The surface that the binder covered on its target, an iron-sulfur cluster carrier protein, was a largely hydrophobic patch running from a short strand and loop across to neighbouring helices. The binder, a 73-residue miniprotein, lay on it with its first and third helices. All structures and binding effects here were computed by a predictive model, not measured.

Target sequence: MSDTSCTHDCNSCGESCTSRQEGPKSFLEPLNPASTVKKVIGIVSGKGGVGKSLVTTMMAVRMNAKGYKTAILDADITGPSIPKAFGITDSGVGMTPNGLMIPATTSTGIEVMSANLVLDNETDPVIWRGPVIAGAVKQFWQEALWENVDYMFVDMPPGTGDVPLTVFQSLPVDGILIVTSPQELVSMIVAKAVNMAKKMNIPILGLVENMSYLNCPGCGTKIHVFGESHIDEVAGIHDLPILARIPIDPNIAAAVDSGTVEYLESPWLDEAVLAAEKA

Starting binder: MSRGERRRVFAEMSGHIRRRIEGFPPENKEAKELMRQLNRARSIADLRALFKKVFKEMLLDFPREYERRMRRQ

Computed backbone of the complex, before any changes:
Amino acid sequence: MSDTSCTHDCNSCGESCTSRQEGPKSFLEPLNPASTVKKVIGIVSGKGGVGKSLVTTMMAVRMNAKGYKTAILDADITGPSIPKAFGITDSGVGMTPNGLMIPATTSTGIEVMSANLVLDNETDPVIWRGPVIAGAVKQFWQEALWENVDYMFVDMPPGTGDVPLTVFQSLPVDGILIVTSPQELVSMIVAKAVNMAKKMNIPILGLVENMSYLNCPGCGTKIHVFGESHIDEVAGIHDLPILARIPIDPNIAAAVDSGTVEYLESPWLDEAVLAAEKA
Amino acid sequence: MSRGERRRVFAEMSGHIRRRIEGFPPENKEAKELMRQLNRARSIADLRALFKKVFKEMLLDFPREYERRMRRQ
């Protein structure tokens, strides 16, 4: 325990202790001195396959298009390749003369760090257990050059257990978005994410439902292909806004497959972008 | 751009890469090959290619380093 000016509780030190709102959330994991990251938004899901990486990708695209310096830290090592969605075919992981990793940069200037830039899945049968993932994320945070980043979006490991919790302990996360789909048990997913966010004292910005509906090509009527979702009820119970309902759209899949997501129109994400901007 | 500046950058990058390789545990079989490649490197492009391999091995070595730290507790 330090005998600094804060040896008493925060009531006696008031202003100096309260001034840490933007700084590192952990005293163990500071950024390197050449890097600056103003806000960190975590993208969370209860399981894989719900489109968490798409949400991470498109949030970054939209924030970057608003003129903010934007970055992605891909902490979901076993998930879909975020670099591929941006058309990054050569790793491009560089090194400054001072030994920092240089993130890949997308065609519009988004900085991206992901294990997928250097690893082959076929060479690593045992590496991707919880503590390993947390260690890799810590290195990406501490030892990469993040050049004046206004918003960093972190594609969290799936689930709400120890792995994502450990990642939250390593990064100064300012808020989270919870990604769900109509095909899963939304009540349990949201409750677990709420409990995790409470443990970390991290605000939940709201919910994002992927694969929510299909627009009828003939008349424009929304078709709930996977049936009714309980997301409205669950959002009400937890007093959380629903910030996006993402359609099933072949153009989304095509953009991901062709590496052109930076040019994809995404009006369905407007409210989530506003919420992240205000966080 | 100048020959002297390029030589200085090469030496600085080589030093950082060497320290990272030397940080691997003695039982890491890839560390010796990575060091041989460092000693053969002749250009900044060689060093950048080698750094990618060192970074990959660092990621693959995390389970061993984590387990070692837990035993010391």
């Amino acid at each position: 325990m330090s005998d600094t000016s804060c040896t008493h509780d925060c009531n006696s030190c008031g202003e100096s202790c309260t001034s840490r709102q933007e700084g590192p959330k952990s005293f163990l994991e500071p950024l390197n001195p050449a890097s600056t990251v103003k806000k960190v938004i975590g993208i969370v899901s209860g399981k894989g396959g719900v489109g968490k990486s798409l949400v991470t990708t498109m949030m970054a695209v939209r924030m970057n298009a608003k003129g903010y310096k934007t970055a992605i830290l891909d902490a979901d090592i076993t998930g879909p390749s975020i670099p591929k969605a941006f058309g990054i075919t050569d790793s491009g992981v560089g090194m400054t003369p001072n030994g920092l990793m240089i993130p890949a940069t997308t065609s519009t200037g988004i900085e991206v760090m992901s294990a997928n830039l250097v690893l082959d899945n076929e060479t690593d049968p045992v590496i991707w257990r919880g503590p390993v993932i947390a260690g890799a994320v810590k290195q990406f945070w501490q030892e990469a050059l993040w050049e004046n980043v206004d918003y960093m979006f972190v594609d969290m490991p799936p689930g709400t257990g120890d792995v994502p919790l450990t990642v939250f302990q390593s990064l100064p996360v300012d808020g989270i978005l919870i990604v769900t789909s109509p095909q899963e048990l939304v009540s349990m997913i949201v409750a677990k994410a709420v409990n995790m966010a409470k443990k970390m004292n991290i605000p939940i910005l709201g919910l994002v439902e992927n694969m929510s509906y299909l627009n009828c090509p003939g008349c424009g009527t929304k078709i709930h292909v996977f049936g009714e979702s309980h997301i409205d009820e669950v959002a009400g119970i937890h007093d959380l806004p629903i910030l996006a309902r993402i359609p099933i759209d072949p153009n989304i899949a095509a953009a991901v497959d062709s590496g052109t997501v930076e040019y994809l129109e995404s009006p369905w994400l407007d409210e989530a972008v506003l919420a992240a901007e205000k966080a | 751009m100048s020959r002297g500046e390029r030589r200085r950058v090469f030496a600085e990058m080589s030093g950082h890469i060497r320290r990272r390789i030397e940080g691997f545990p003695p039982e890491n079989k890839e560390a010796k090959e990575l060091m041989r490649q460092l000693n053969r490197a002749r250009s900044i492009a060689d060093l950048r290619a080698l750094f990618k391999k060192v970074f990959k091995e660092m990621l693959l070595d995390f389970p061993r380093e984590y387990e070692r730290r837990m035993r010391r507790q």

Each round modified the incumbent, the best design so far. Below, residues numbered 90 or higher belong to the target, and the rest to the binder.

## Round 1: Leu60 to Phe

Leu60, on the third helix, rested against the target's Leu119 and Asp124. With Phe, the binding outlook was likely negative. The model could not place this variant reliably, perhaps because the rigid ring fitted poorly.

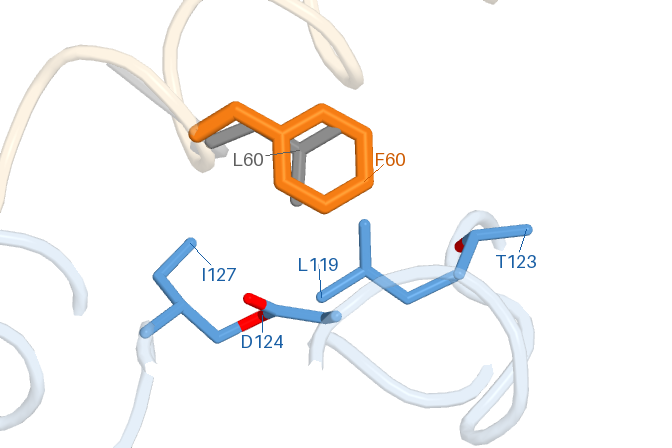
Leu60 (gray) to Phe (orange), overlaid on the earlier pose, with target Leu119 and Asp124 in blue. The close-ups each come from a single predicted structure, whose polar contacts are dashed; a bond that most other predictions lack is treated as absent in the text.

## Round 2: Phe51 to Ile, Leu60 to Tyr

Phe51 covered the target's Gly94, Met95 and Met101, while Leu60 met Leu119 and Asp124. The Ile/Tyr variant was one to drop, predicted to bind worse. No dependable pose emerged, and either substitution could have been responsible.

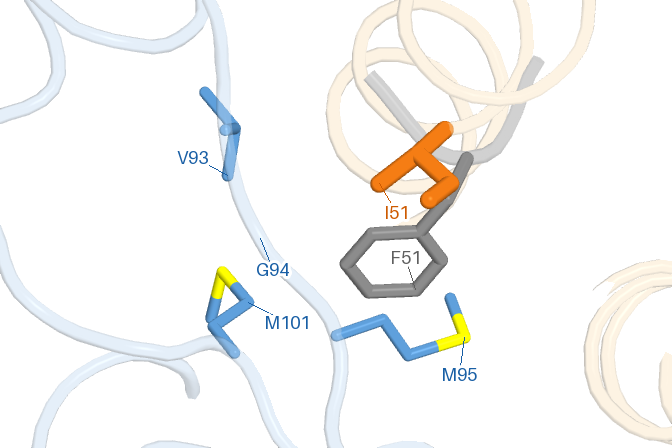
Phe51 to Ile beside target Gly94, Met95 and Met101.

## Round 3: Phe62 to Met

Phe62 leaned on Val132 and Gly135 in a target helix. In the Met variant, the binder's predicted hold was far stronger, and it became the incumbent. Met62 lay against Gly135 and Ala136, where a flexible chain may follow the shallow surface better than a ring. Elsewhere, Lys52 gained a salt bridge to Asp90 and Tyr66 reached Arg129, while Leu60 left Asp124.

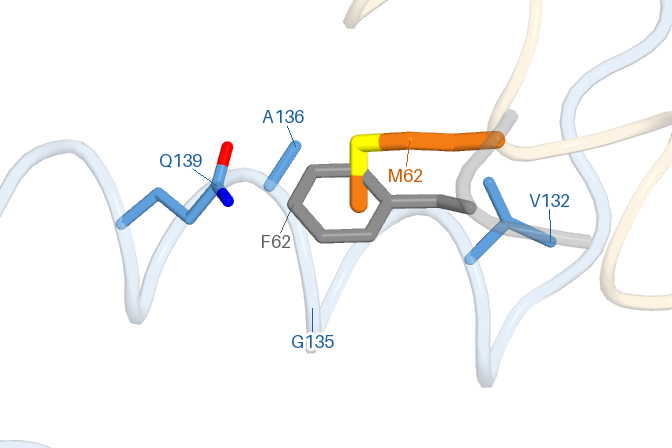
Phe62 to Met with target Val132, Gly135 and Ala136.

## Round 4: Leu59 to Tyr

Leu59 sat among the target's Ala115, Leu119, Trp128 and Phe140. The binding forecast for Tyr was negative. It made broader contact and hydrogen-bonded to Gln139, but Phe55 lost Phe140 and the Lys52 salt bridge broke. The larger ring probably crowded its neighbours.

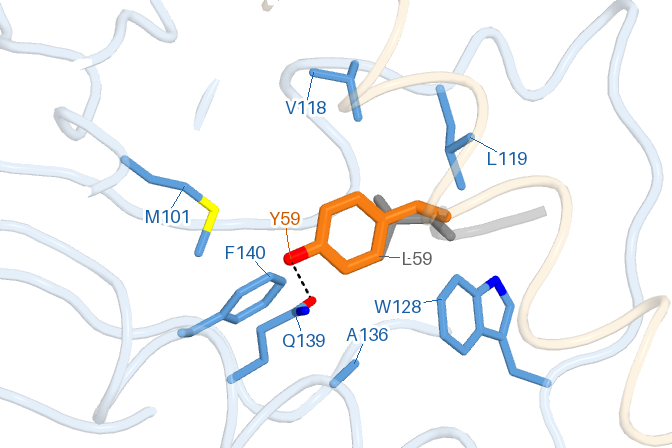
Leu59 to Tyr among target Leu119, Trp128, Gln139 and Phe140.

## Round 5: Glu12 to Arg, Leu60 to Met

Glu12, on the first helix, grazed the target's Pro97, and Leu60 touched Leu119. The pair brought no real predicted gain or loss, so the incumbent stayed. Arg12 settled on Pro97 and Met60 added Val126, contacts that apparently offered little net benefit.

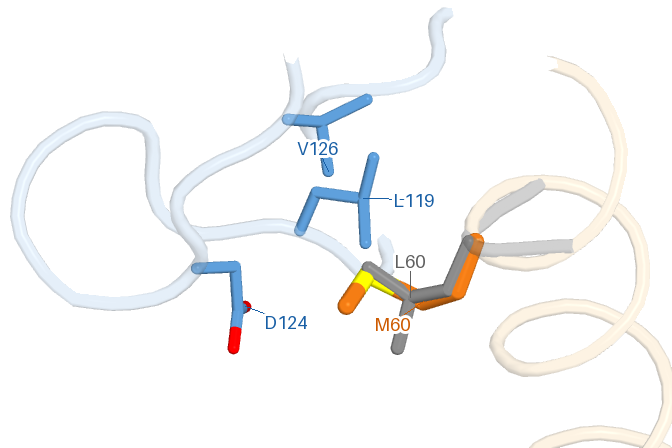
Leu60 to Met near target Leu119, Asp124 and Val126.

## Round 6: Lys56 to Tyr

Lys56 lay across the target's Val118 and Leu119 and formed a salt bridge with Asp124. With Tyr, the modelled hold was far weaker. The pose was uncertain, but a bulky, neutral ring may have been a poor replacement for a slender, charged chain.

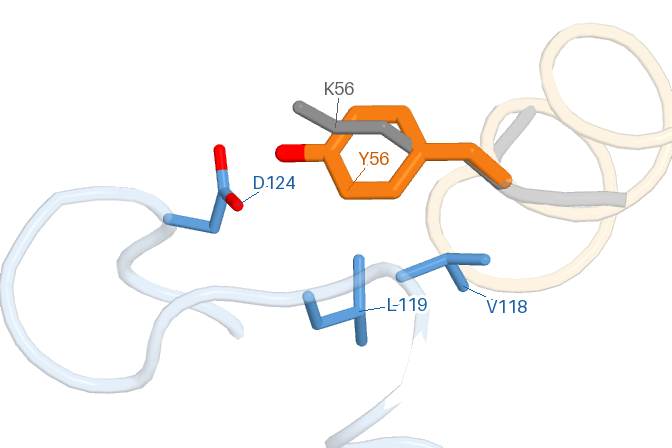
Lys56 to Tyr, overlaid on the earlier pose, with target Val118, Leu119 and Asp124.

## Round 7: Lys52 to Arg

Lys52 paired with the target's Asp90 and hydrogen-bonded to Ser91. The computed outlook for Arg was neutral, and it was not kept. Arg retained the Ser91 bond without the salt bridge, suggesting that this charge pair was dispensable.

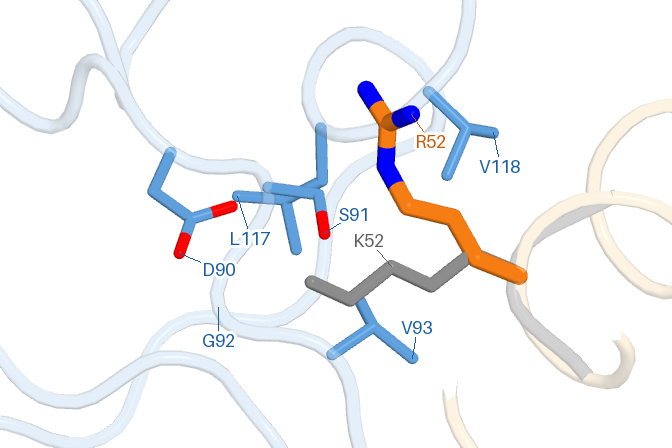
Lys52 to Arg beside target Asp90 and Ser91.

## Round 8: Met13 to Gly

Met13 pressed against the target's Met95 and Pro97. The Gly variant was dropped, with worse predicted binding. Gly hardly reached either partner, although Phe55 picked up Met113. Lost hydrophobic contact and a floppier helix were both plausible causes.

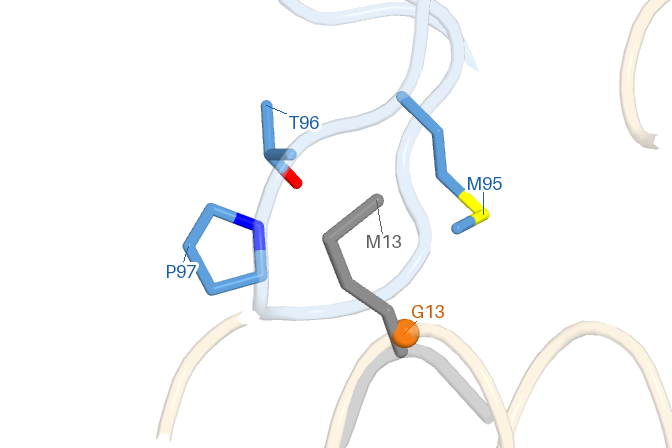
Met13 to Gly opposite target Met95 and Pro97.

## Round 9: Phe51 to Leu

In the incumbent, Phe51 spanned the target's Val93, Gly94, Met95 and Met101. With Leu alone, the predicted grip was far weaker. No trustworthy pose resulted. Glycine leaves a strand's backbone exposed, and a flat ring probably covered it better than a branched chain could.

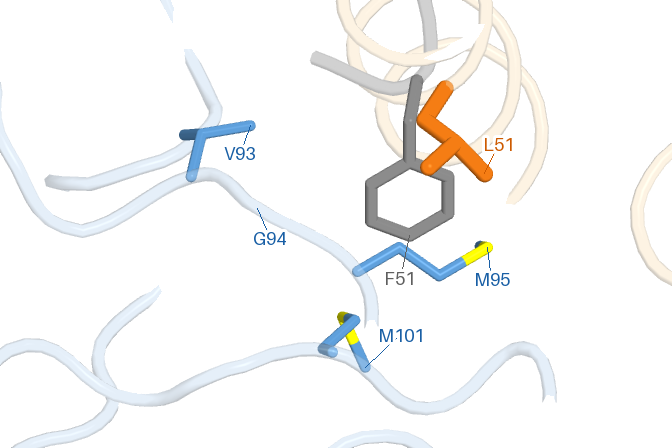
Phe51 to Leu with target Val93, Gly94, Met95 and Met101.

## Round 10: Arg48 to Leu, Met62 to Trp

Arg48 only brushed the target's Met95, while Met62 lay on Gly135 and Ala136. The predicted effect on binding was strongly negative. Leu48 contacted Gly94 and Met95, and Trp62 traded Ala136 for Val132 and a hydrogen bond to the Pro131 backbone. However, His16 lost Met95, Pro63 lost Val126 and Tyr66 lost Arg129. The big ring may have displaced the end of the binder's helix, though its effect was not isolated.

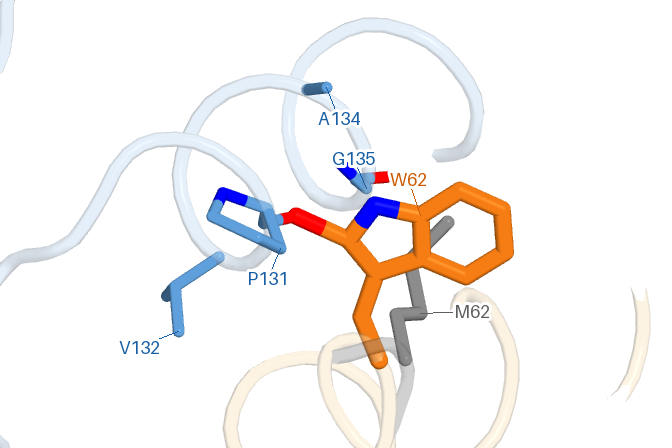
Met62 to Trp, with the old binder overlaid on the new pose, near target Pro131, Val132 and Gly135.

## Round 11: His16 to Arg

His16 nestled against the target's Met95, Asn98 and Gly99, hydrogen-bonding to the Asn98 backbone. The Arg variant was set aside, expected to bind worse. It kept all those contacts, so they did not explain the decline.

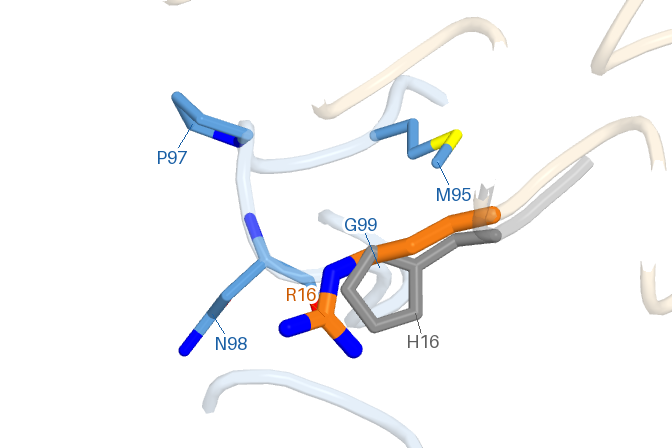
His16 to Arg beside target Met95, Asn98 and Gly99.

## Round 12: Arg20 to Val, Tyr66 to Asn

Arg20 bonded to the target's Gly99 backbone and formed a salt bridge with Glu143, while Tyr66 covered Arg129, Pro131 and Val132. In the double variant, the computed hold was far weaker. Its placement was unreliable. Val cannot supply those polar bonds and Asn offers less surface, so both ends of the interface may have suffered.

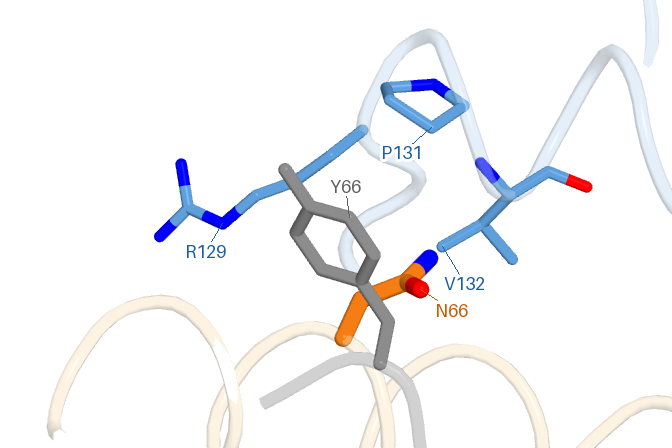
Tyr66 to Asn, overlaid on the earlier pose, with target Arg129, Pro131 and Val132.

## Round 13: Met13 to Arg

Met13 still rested on the target's Met95 and Pro97. For Arg, the binding forecast was strongly negative. Arg reached both partners and Phe55 gained Met113, but His16 lost Met95. Holding a charge against this nonpolar patch was probably costly.

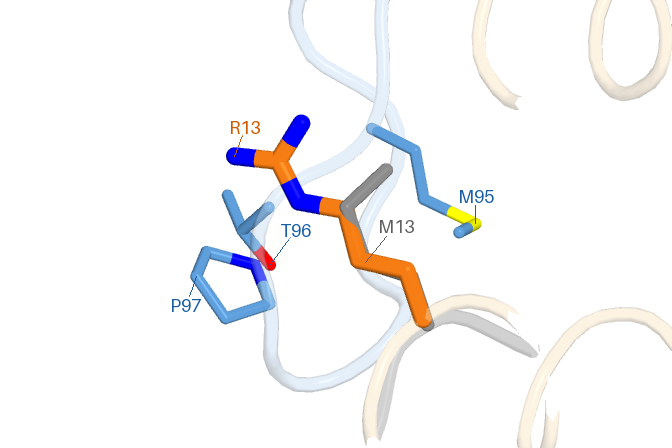
Met13 to Arg facing target Met95 and Pro97.

## Round 14: Arg48 to Gln, Leu59 to Val

Arg48 skimmed the target's Met95, and Leu59 occupied the pocket of Ala115, Leu119, Trp128 and Phe140. This variant was a keeper, predicted to bind better, and became the incumbent.

Gln48 hydrogen-bonded to the Met95 backbone, while Val59 exchanged Phe140 for Val118. Around them, Lys52 gained Gly92, Phe55 gained Met113 and Met62 gained Trp128, although Met13 lost Met95 and Lys56 lost Leu119 and Asp124. The new bond, closer seating around the smaller Val, or both could have helped.

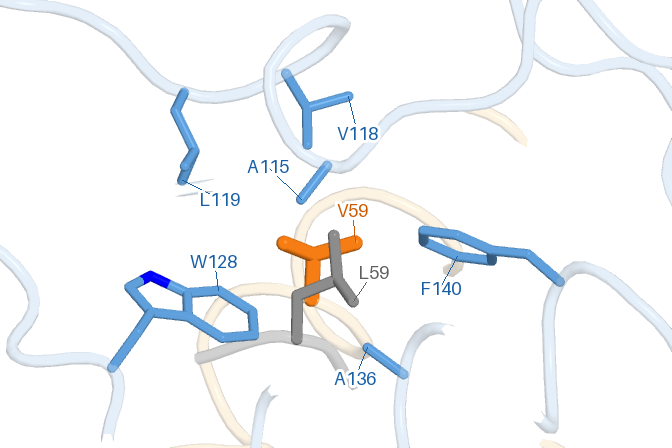
Leu59 to Val among target Ala115, Val118, Leu119 and Trp128.

## Round 15: Glu12 to Gln, Pro63 to Val

Glu12 touched the target's Pro97, and Pro63 tucked against Val126, Trp128 and Val132. With both replaced, the predicted hold was far weaker. Gln12 kept Pro97, but Val63 lost Val132. Although Lys56 regained Leu119 and Met62 reached Gln139, Phe55 lost Met113 and Val59 lost Ala115 and Val118. Compact proline may have helped seat the third helix, though neither substitution was tested alone.

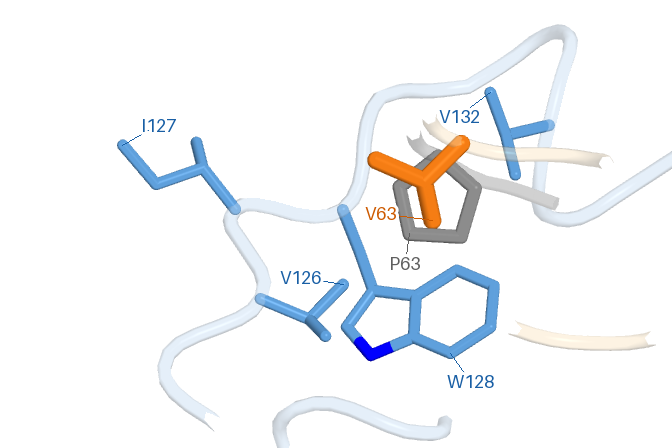
Pro63 to Val with target Val126, Trp128 and Val132.

## Round 16: Val9 to Lys, His16 to Tyr

Val9 met the target's Pro97, while His16 engaged Met95, Asn98 and Gly99. The binding outlook was likely negative. Both replacements kept those contacts and Tyr16 added Pro97, but Glu12 lost Pro97 and Arg20 lost its Gly99 bond. Crowding by Tyr or the new charge may have been responsible.

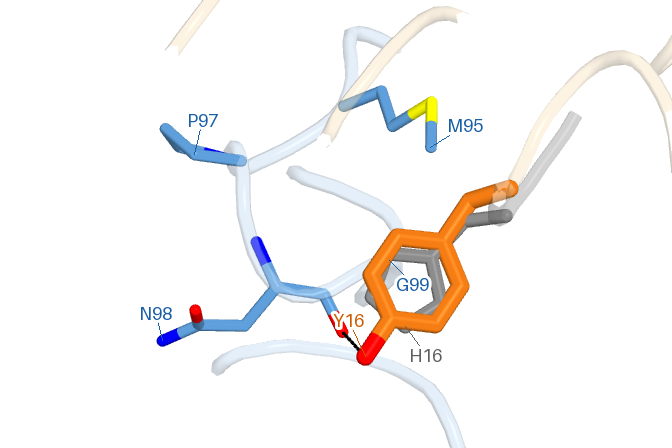
His16 to Tyr beside target Met95, Pro97, Asn98 and Gly99.

## Round 17: Phe51 to Arg

Phe51 still covered the target's Val93, Gly94, Met95 and Met101. The Arg variant was one to discard, predicted to bind far worse. The model found no convincing pose, consistent with a charge being unwelcome on this hydrophobic surface.

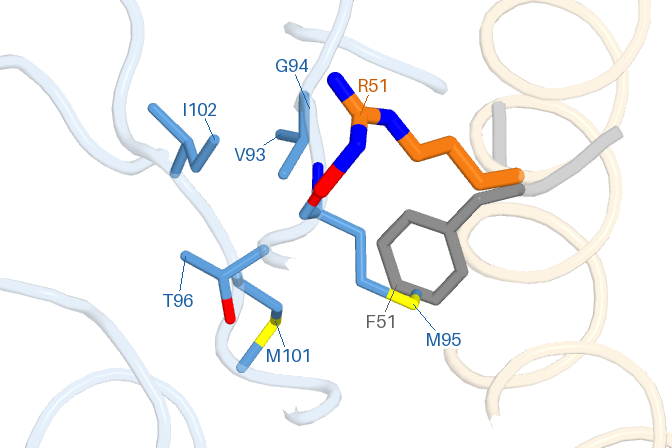
Phe51 to Arg with target Val93, Gly94, Met95 and Met101.

## What this target wants

The best design came from round 14. It carried Arg48 to Gln, Leu59 to Val and Phe62 to Met, and was predicted to bind far better than the start.

Final binder: MSRGERRRVFAEMSGHIRRRIEGFPPENKEAKELMRQLNRARSIADLQALFKKVFKEMVLDMPREYERRMRRQ

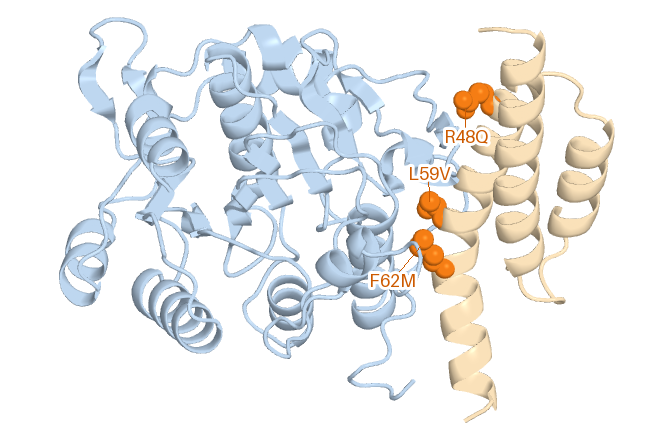
The final complex, with the target pale blue, the binder pale orange and the substituted side chains as orange spheres.

The predictions favored a closely fitted hydrophobic face on the binder's third helix: aromatic Phe51 over the target's strand, Phe55 and a modest side chain at 59 in the centre, and flexible Met62 against Trp128 and Ala136. Pro63 and Tyr66 extended that face, while Met13 supplied nonpolar contact from the first helix. The favored polar groups, His16, Arg20 and Gln48, all bonded to target backbone, with Arg20 also pairing with Glu143. Gln48 and Val59 were supported only as a pair.

Positions 12, 52 and 60 tolerated some change without predicted benefit. The predictions argued against replacing Phe51, placing Gly or Arg at 13, changing His16, or putting aromatic rings at 56, 59, 60 or 62.